# Shaping a minibinder against a bacterial HIT domain-containing protein

A tyrosine sits on a strand of this bacterial HIT domain-containing protein, offering its backbone for hydrogen bonds and its ring for nonpolar contact. Our 67-residue minibinder lays a strand alongside it, with a helix to either side. Every structure and outcome here is a prediction, with no measured affinity behind it.

Target sequence: MNATLKKFGDPETRIKAFERWVVLLRPQQVTLGALVIVSTEQALSFSKLSPEAYIELRQVTQFVETQLSHAFAYEKINYLMLMMVDPDVHFHVFPRYSSPQTFDGHQFTDHGWPGPPDLKQVNVTTSELNSHILSKLKE

Starting binder: GDDDDDEDDDFTDEEVKLVQRVWDRARKEYGDDVKVIVVHDADDDDDGLELARDLLRVMSGDADAAR

The predicted pose of the binder on its target:
């Protein structure tokens, strides 16, 4: 079991599995629609991923940006790769908003705008609200 | 695993500082429209900046991003 997939709630949070990547809804919604893209290869650094993983990453990010733009009116998007804590290659994905957003009757704020995502300020959500975000992104 | 859902932060204070530092470097060197941030090694921002540029090429798949 990939420890990063488990940490971010796979399979319950899964949006889509590709050959070499899995896209998950981030349980902690730092910004509305925040995701995690996790490598399924056993590489411990980005440089050790297969060429096929690199080729597929373009398709993965295109899928992510298509679904996010369909679901939410984000203005910018950030991909954040931190290899300090979790050993598997993965990206945090943060859609960015200059003003509060409302989804399903709940308000989401991008506290870091226009700077980097504010990684310490998470919008509080329930599992039910997260399931609705997940469903929206799978349309 | 044990249940550790007490006020555990998603990201460490060190990770937050490194993201801010690399973000500021990326803005200064490549302009305000930062898309990809890589913190590969706490002691070497240059490797992260270079990898972020490589990732942009991969994500875009076009000639402009390859520059």
């Amino acid at each position: 079991m990939n420890a990063t997939l488990k940490k971010f709630g796979d399979p319950e949070t899964r949006i889509k599995a590709f050959e070499r990547w899995v896209v998950l809804l981030r349980p902690q919604q730092v910004t509305l629609g925040a995701l995690v893209i996790v490598s399924t290869e056993q590489a411990l650094s980005f440089s050790k991923l297969s060429p096929e993983a690199y080729i597929e990453l373009r398709q993965v990010t295109q899928f992510v940006e298509t679904q996010l733009s369909h679901a939410f009116a984000y203005e910018k998007i950030n991909y954040l790769m931190l290899m300090m804590v979790d050993p598997d290659v993965h990206f945090h994905v943060f859609p960015r908003y200059s003003s509060p957003q409302t989804f399903d009757g709940h308000q989401f704020t991008d506290h870091g705008w226009p700077g980097p995502p504010d990684l310490k300020q998470v919008n509080v959500t329930t599992s039910e609200l997260n399931s609705h975000i997940l469903s929206k992104l799978k349309e | 695993g044990d249940d550790d859902d007490d006020e555990d932060d998603d990201f460490t204070d060190e990770e937050v500082k490194l993201v801010q530092r690399v973000w500021d470097r990326a803005r200064k060197e490549y302009g305000d429209d930062v898309k990809v941030i890589v913190v590969h090694d706490a002691d070497d921002d240059d490797d992260g900046l270079e990898l972020a540029r490589d990732l942009l090429r991969v994500m875009s798949g076009d000639a402009d991003a390859a520059r």

Each round makes its replacements in the working design, the best binder so far, and is judged against it.

## Round 1: I37V/S60R

What does I37V/S60R do to the starting binder? It gives a better predicted binder and becomes the working design. On the binder's strand, V37 keeps the isoleucine's backbone hydrogen bonds to target Y79 and M81 and still rests against target L80. Both side chains are beta-branched, which suits a strand. In the second helix, R60 only grazes target R58, giving up the serine's backbone hydrogen bond. These contacts do not explain the gain.

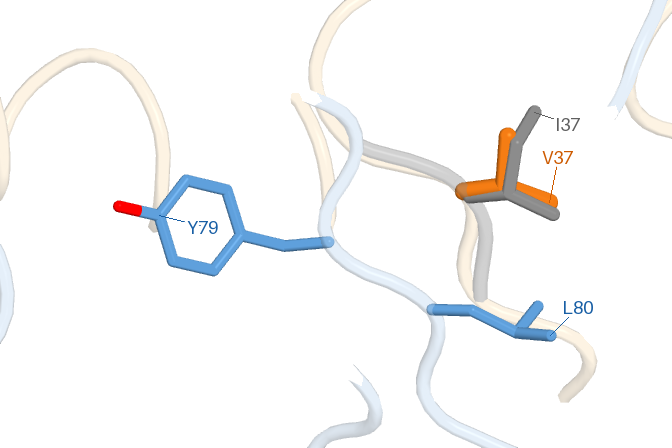
Binder I37V beside target Y79 and L80, with the old side chain gray, the new one orange and target residues blue. In every panel, a dashed line is a polar contact in that particular model; some don't hold up in repeat predictions, and the text doesn't count them.

## Round 2: K35T/R53V

How does K35T/R53V fare? It is a far poorer predicted binder. Binder K35, just before the strand, forms a salt bridge with target E65, lies against I77 and Y79, and hydrogen-bonds through backbone to N78 and Y79. Short, neutral threonine keeps only the Y79 contacts, and binder V39 loses its backbone bond to target M83. Position 53 has no lasting target contact either way, so losing the lysine is the likelier cause.

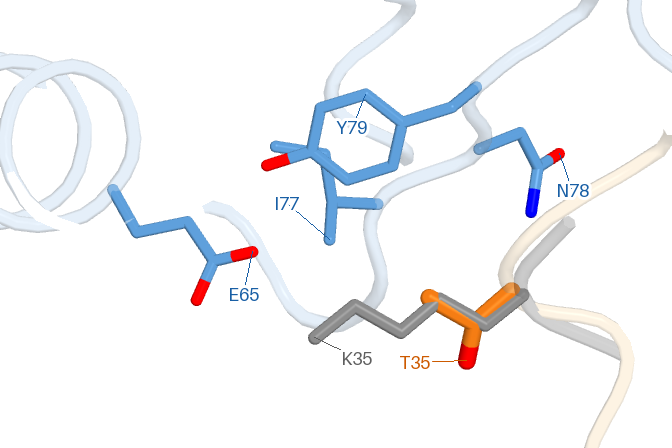
Binder K35T with target E65, I77, N78 and Y79.

## Round 3: K35P/R60N

And what of K35P/R60N? Again we get a much poorer predicted binder. Proline has neither a charge nor a backbone NH, and of the lysine's contacts only backbone bonding to target Y79 survives. Binder V39 again lets go of target M83. N60 skims target R58 just as the arginine did, so suspicion falls on position 35.

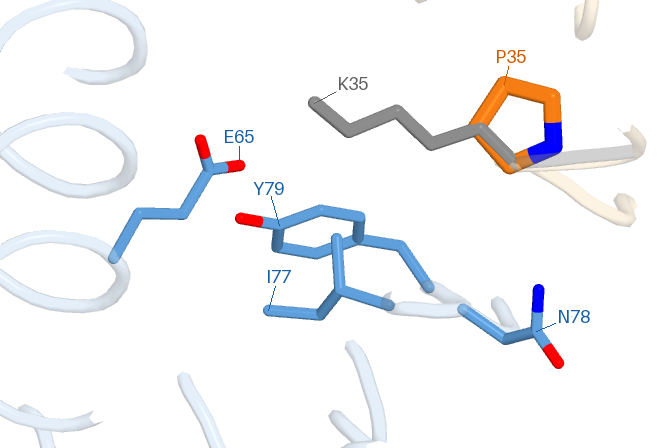
Binder K35P near target E65, I77, N78 and Y79.

## Round 4: D13Y/G61Q

Where does D13Y/G61Q take us? To a far poorer predicted binder, which cannot be placed reliably on the target. D13, in the binder's first helix, had a salt bridge to target K120 that tyrosine cannot form. Binder G61 hardly met target R58, though a loop glycine can allow backbone shapes that glutamine resists. Either replacement could be responsible.

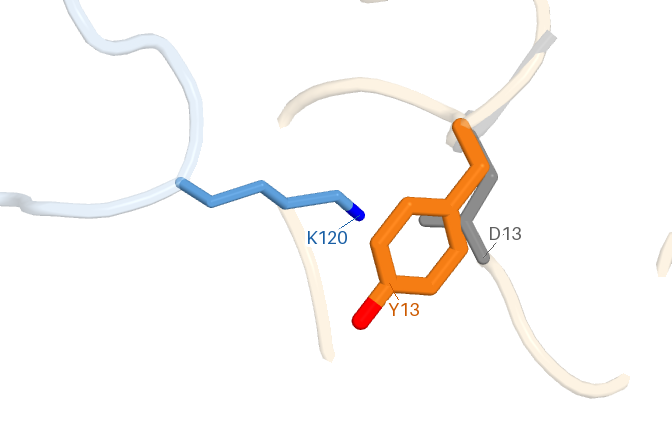
Binder D13Y beside target K120.

## Round 5: E14I/L51M

Does E14I/L51M shift the balance? It is about as good a predicted binder, and the working design stays. In the second helix, M51 keeps the leucine's contact with target F46 while dropping the one with M83. In the first, I14 gives up a glancing touch on target M84. One flexible hydrophobic side chain can apparently stand in for another against F46.

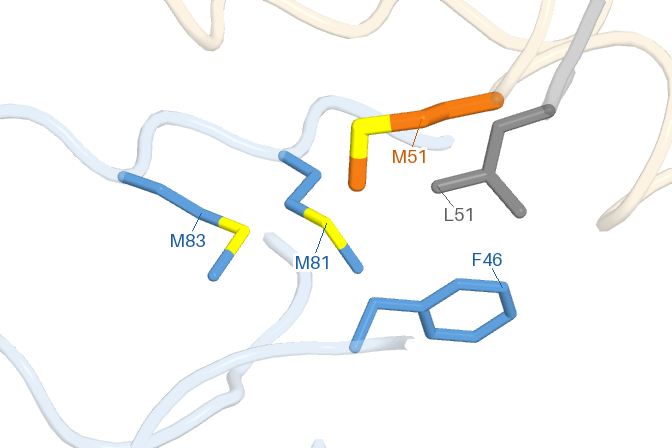
Binder L51M among target F46, M81 and M83.

## Round 6: F11Y/D33E/H40S

What comes of three loop replacements, F11Y/D33E/H40S? The result is a much poorer predicted binder. Binder F11 nestles among target R26, L82, H92 and L119. Tyrosine keeps both leucines and hydrogen-bonds to H92, but loses R26. Binder E33 loses the aspartate's salt bridge to target K76, and S40 the histidine's contact with target M83. The first helix also slips from target L82, L119 and M84. With so many losses, we cannot single out one replacement.

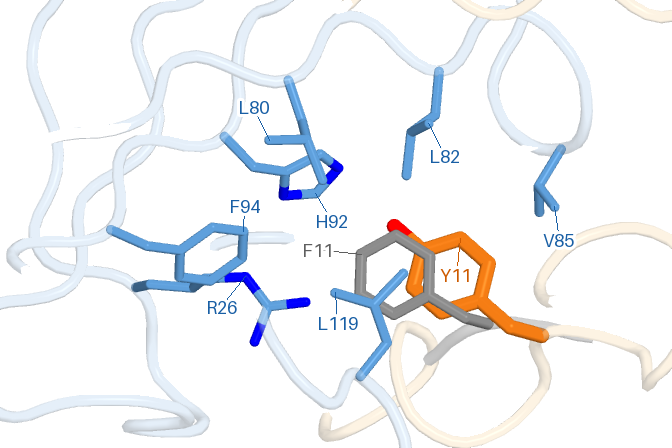
Binder F11Y surrounded by target R26, L80, L82, H92, F94 and L119.

## Round 7: T12S/V37M

How does T12S/V37M compare? It is a poorer predicted binder. M37 preserves the backbone pairing with target Y79 and M81, but its side chain meets target N78 instead of L80. Binder W23 loses its own contact with N78, and K35 its hydrogen bond there, suggesting that the longer side chain crowds its neighbors. Binder S12, like the threonine, merely brushes target K120.

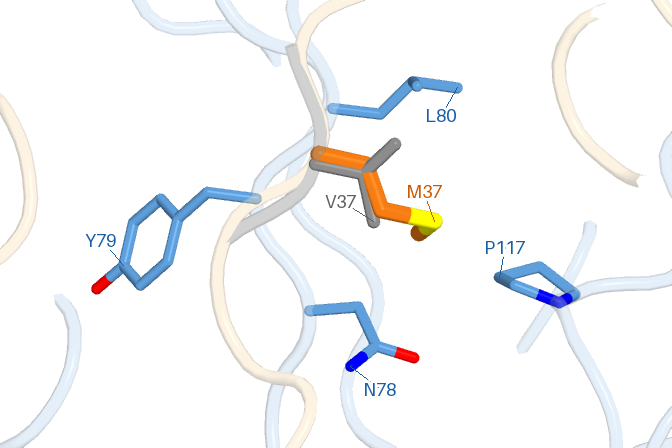
Binder V37M with target N78, Y79 and L80.

## Round 8: D13H/W23H/V58L

What happens with D13H/W23H/V58L? A far poorer predicted binder emerges, with no trustworthy bound arrangement. In the first helix, W23 had spread its broad ring over target N78, G115 and P116, a surface that smaller, more polar histidine would probably cover less well. The acid facing target K120 is also gone, and binder V58, which touched target Y54, grows larger. We cannot separate these effects.

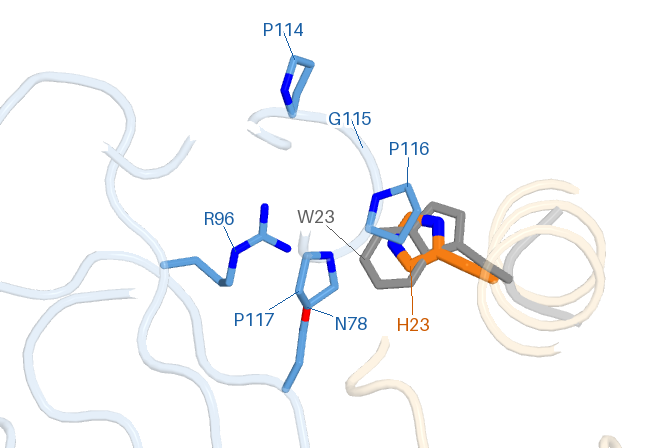
Binder W23H near target N78, G115 and P116.

## Round 9: R27W/K35M/M59S

How about R27W/K35M/M59S? This is a much poorer predicted binder, and its position on the target is uncertain. Methionine at 35 has roughly lysine's reach but no charge for target E65. Serine at 59, in the second helix, removes the nonpolar bulk that lay on target T61 and Y79. Binder R27 had no persistent target contact. Disturbing two neighbors of Y79 at once may be what costs so much.

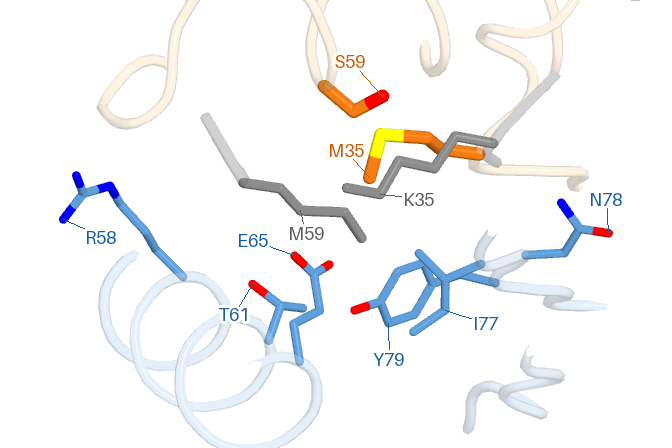
Binder K35M and M59S with target T61, E65, I77, N78 and Y79.

## Round 10: V19K/K35Y/L55I

What should we expect from V19K/K35Y/L55I? It proves a far poorer predicted binder, lacking any dependable placement. V19, in the first helix, sat against target L80 and L119, unwelcoming company for a charged lysine. Tyrosine at 35 cannot form the salt bridge to target E65. L55I, where the second helix meets target F46 and F91, is chemically the mildest of the three, though its own effect is hidden here.

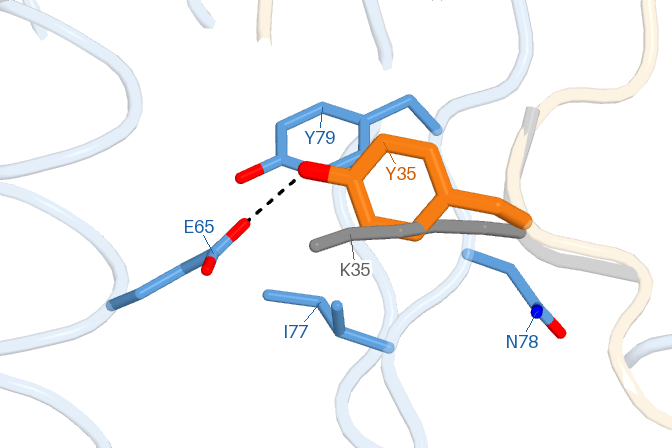
Binder K35Y beside target E65, I77, N78 and Y79.

## Round 11: W23D/K35R/V58R

Where does W23D/K35R/V58R leave us? With another much poorer predicted binder whose bound position is unresolved. Arginine at 35 keeps the positive charge that faced target E65. However, binder W23, against target N78, G115 and P116, and binder V58, against target Y54, both trade nonpolar surface for charge. Those replacements could be enough to explain the result, so arginine's fitness at 35 remains open.

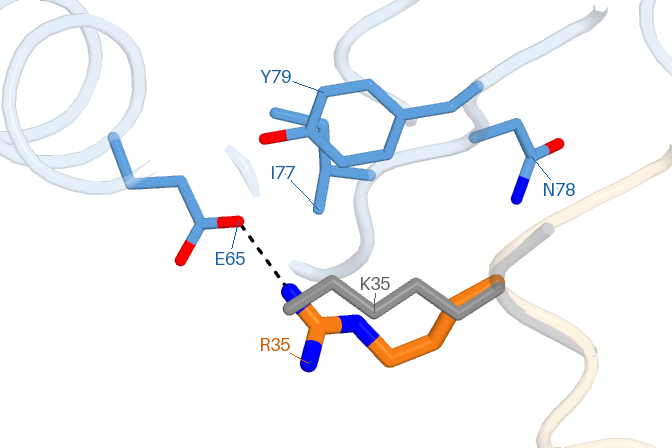
Binder K35R facing target E65, I77, N78 and Y79.

## Round 12: A42S/L51E

What is the effect of A42S/L51E? It makes a far poorer predicted binder. Glutamate at 51 loses the leucine's hold on target F46 and M83, while S42 loses only a faint touch on target M84. The binder's strand region also loosens, K35 from target I77 and N78, and V39 from M83. Since methionine was tolerated at 51, the likely problem is a charge facing a hydrophobic patch.

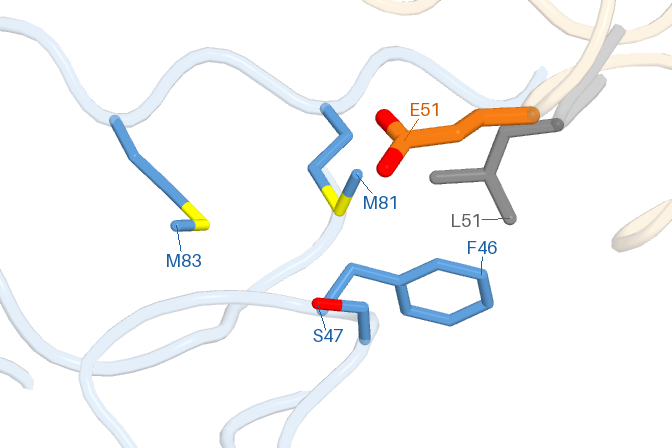
Binder L51E near target F46, M81 and M83.

## Round 13: F11V/V38Y

How does F11V/V38Y turn out? It is a much poorer predicted binder. V11 retains target L119 and the backbone bond to K120, but no longer reaches R26, L82 or H92. On the strand, Y38 lies against target M81 as valine did. New contacts elsewhere, including a salt bridge from binder D9 to target K120, do not compensate. The underfilled pocket at 11 is a plausible cause, although the bulkier Y38 may contribute.

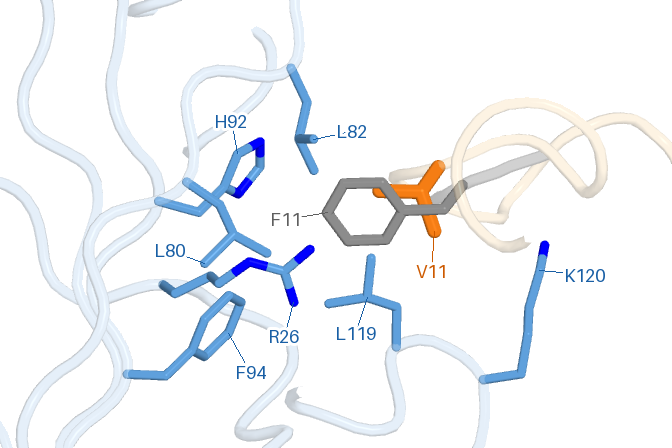
Binder F11V amid target R26, L82, H92, L119 and K120.

## Round 14: E15S/M59F

What does E15S/M59F bring? A poorer predicted binder. Binder F59 keeps the methionine's contacts with target T61 and Y79 and adds L57. In the first helix, however, S15 leaves target L82, where the glutamate had rested. Binder D10 trades its salt bridge with target R26 for hydrogen bonds to H90 and H92, and binder H40 leaves target M83. These shifts may outweigh the added contact, but neither replacement is tested alone.

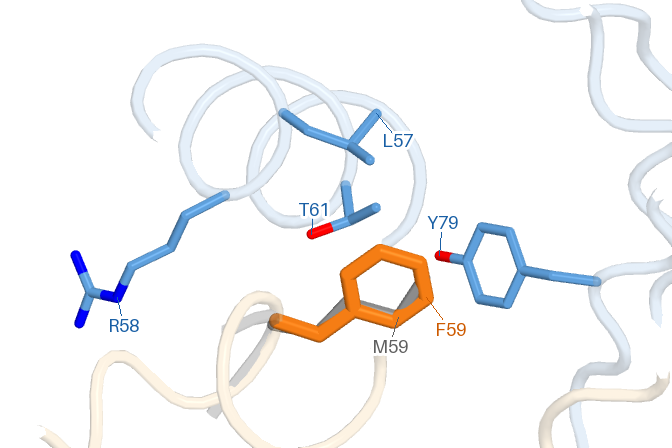
Binder M59F with target L57, T61 and Y79.

## Round 15: D8A/L55I/A66F

What follows from D8A/L55I/A66F? This is a better predicted binder, and it becomes the working design. Near the binder's C-terminus, F66 reaches target F46 and Y54, where alanine made no stable contact. I55 keeps the leucine's contacts with target F46 and F91, and position 8 has no steady partner either way. The new aromatic contact is the most plausible source of the gain, though it is not isolated. L55I is evidently acceptable here, which points to its companions in round 10.

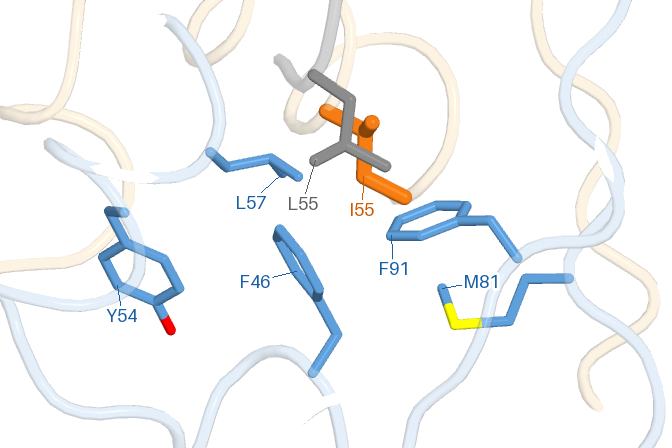
Binder L55I among target F46, Y54, L57, M81 and F91.

## Round 16: E14R/L49V

How does E14R/L49V measure up? It yields a poorer predicted binder. In the first helix, R14 gains a contact with target M84 that the glutamate lacked, while position 49, in the second helix, stays clear of the target. The contacts do not account for the decline.

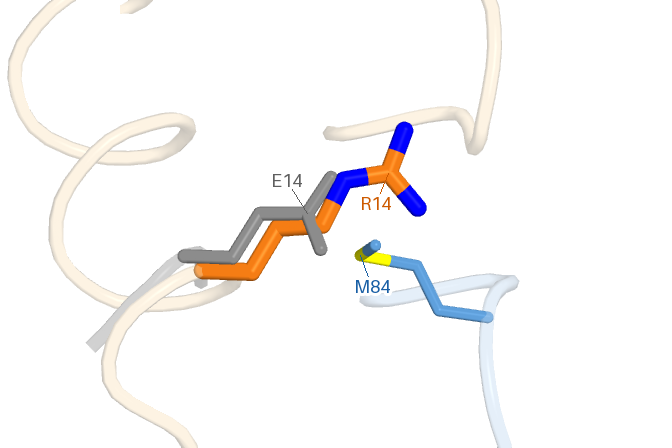
Binder E14R beside target M84.

## The resulting design

The best design comes from round 15 and carries D8A/I37V/L55I/S60R/A66F. It is a better predicted binder than the start, and its interface is modelled with confidence.

Final binder: GDDDDDEADDFTDEEVKLVQRVWDRARKEYGDDVKVVVVHDADDDDDGLELARDILRVMRGDADAFR

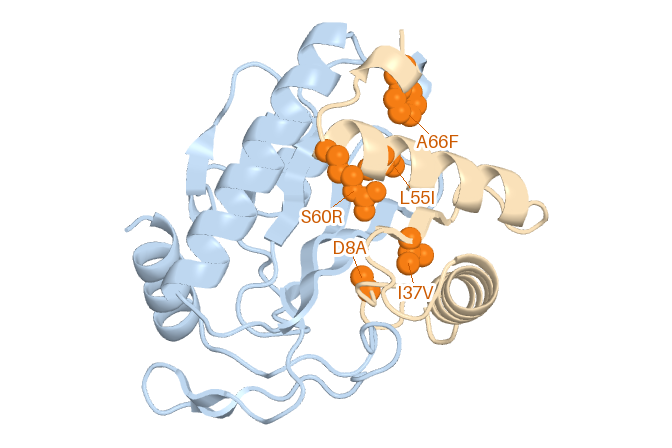
The whole final complex, with the target pale blue, the binder pale orange and the side chains that differ from the start as orange spheres.

## What does this target want?

The predictions favor a binder whose positions 35, 37 and 39 pair by backbone hydrogen bonds with target Y79, M81 and M83. Position 37 does best with a compact, branched side chain against target L80. Lysine at 35 reaches target E65, and every design that replaced it fared much worse, though always with other changes present.

On one flank, the models favor binder F11 among target R26, L82, H92 and L119, a small hydrophobic residue at 19 against target L80 and L119, and the broad W23 ring over target G115 and P116. Binder acids at 10, 13 and 33 complement target R26, K120 and K76, respectively.

On the other flank, they favor nonpolar side chains: leucine or methionine at 51 and isoleucine or leucine at 55 against target F46, valine at 58 by target Y54, methionine at 59 on target Y79, and phenylalanine at 66 against target F46 and Y54.

They argue against putting charge on these hydrophobic patches, shrinking the aromatic residues at 11 and 23, or placing a long side chain at 37. An added contact alone is no assurance of better predicted binding, particularly when established contacts are lost with it.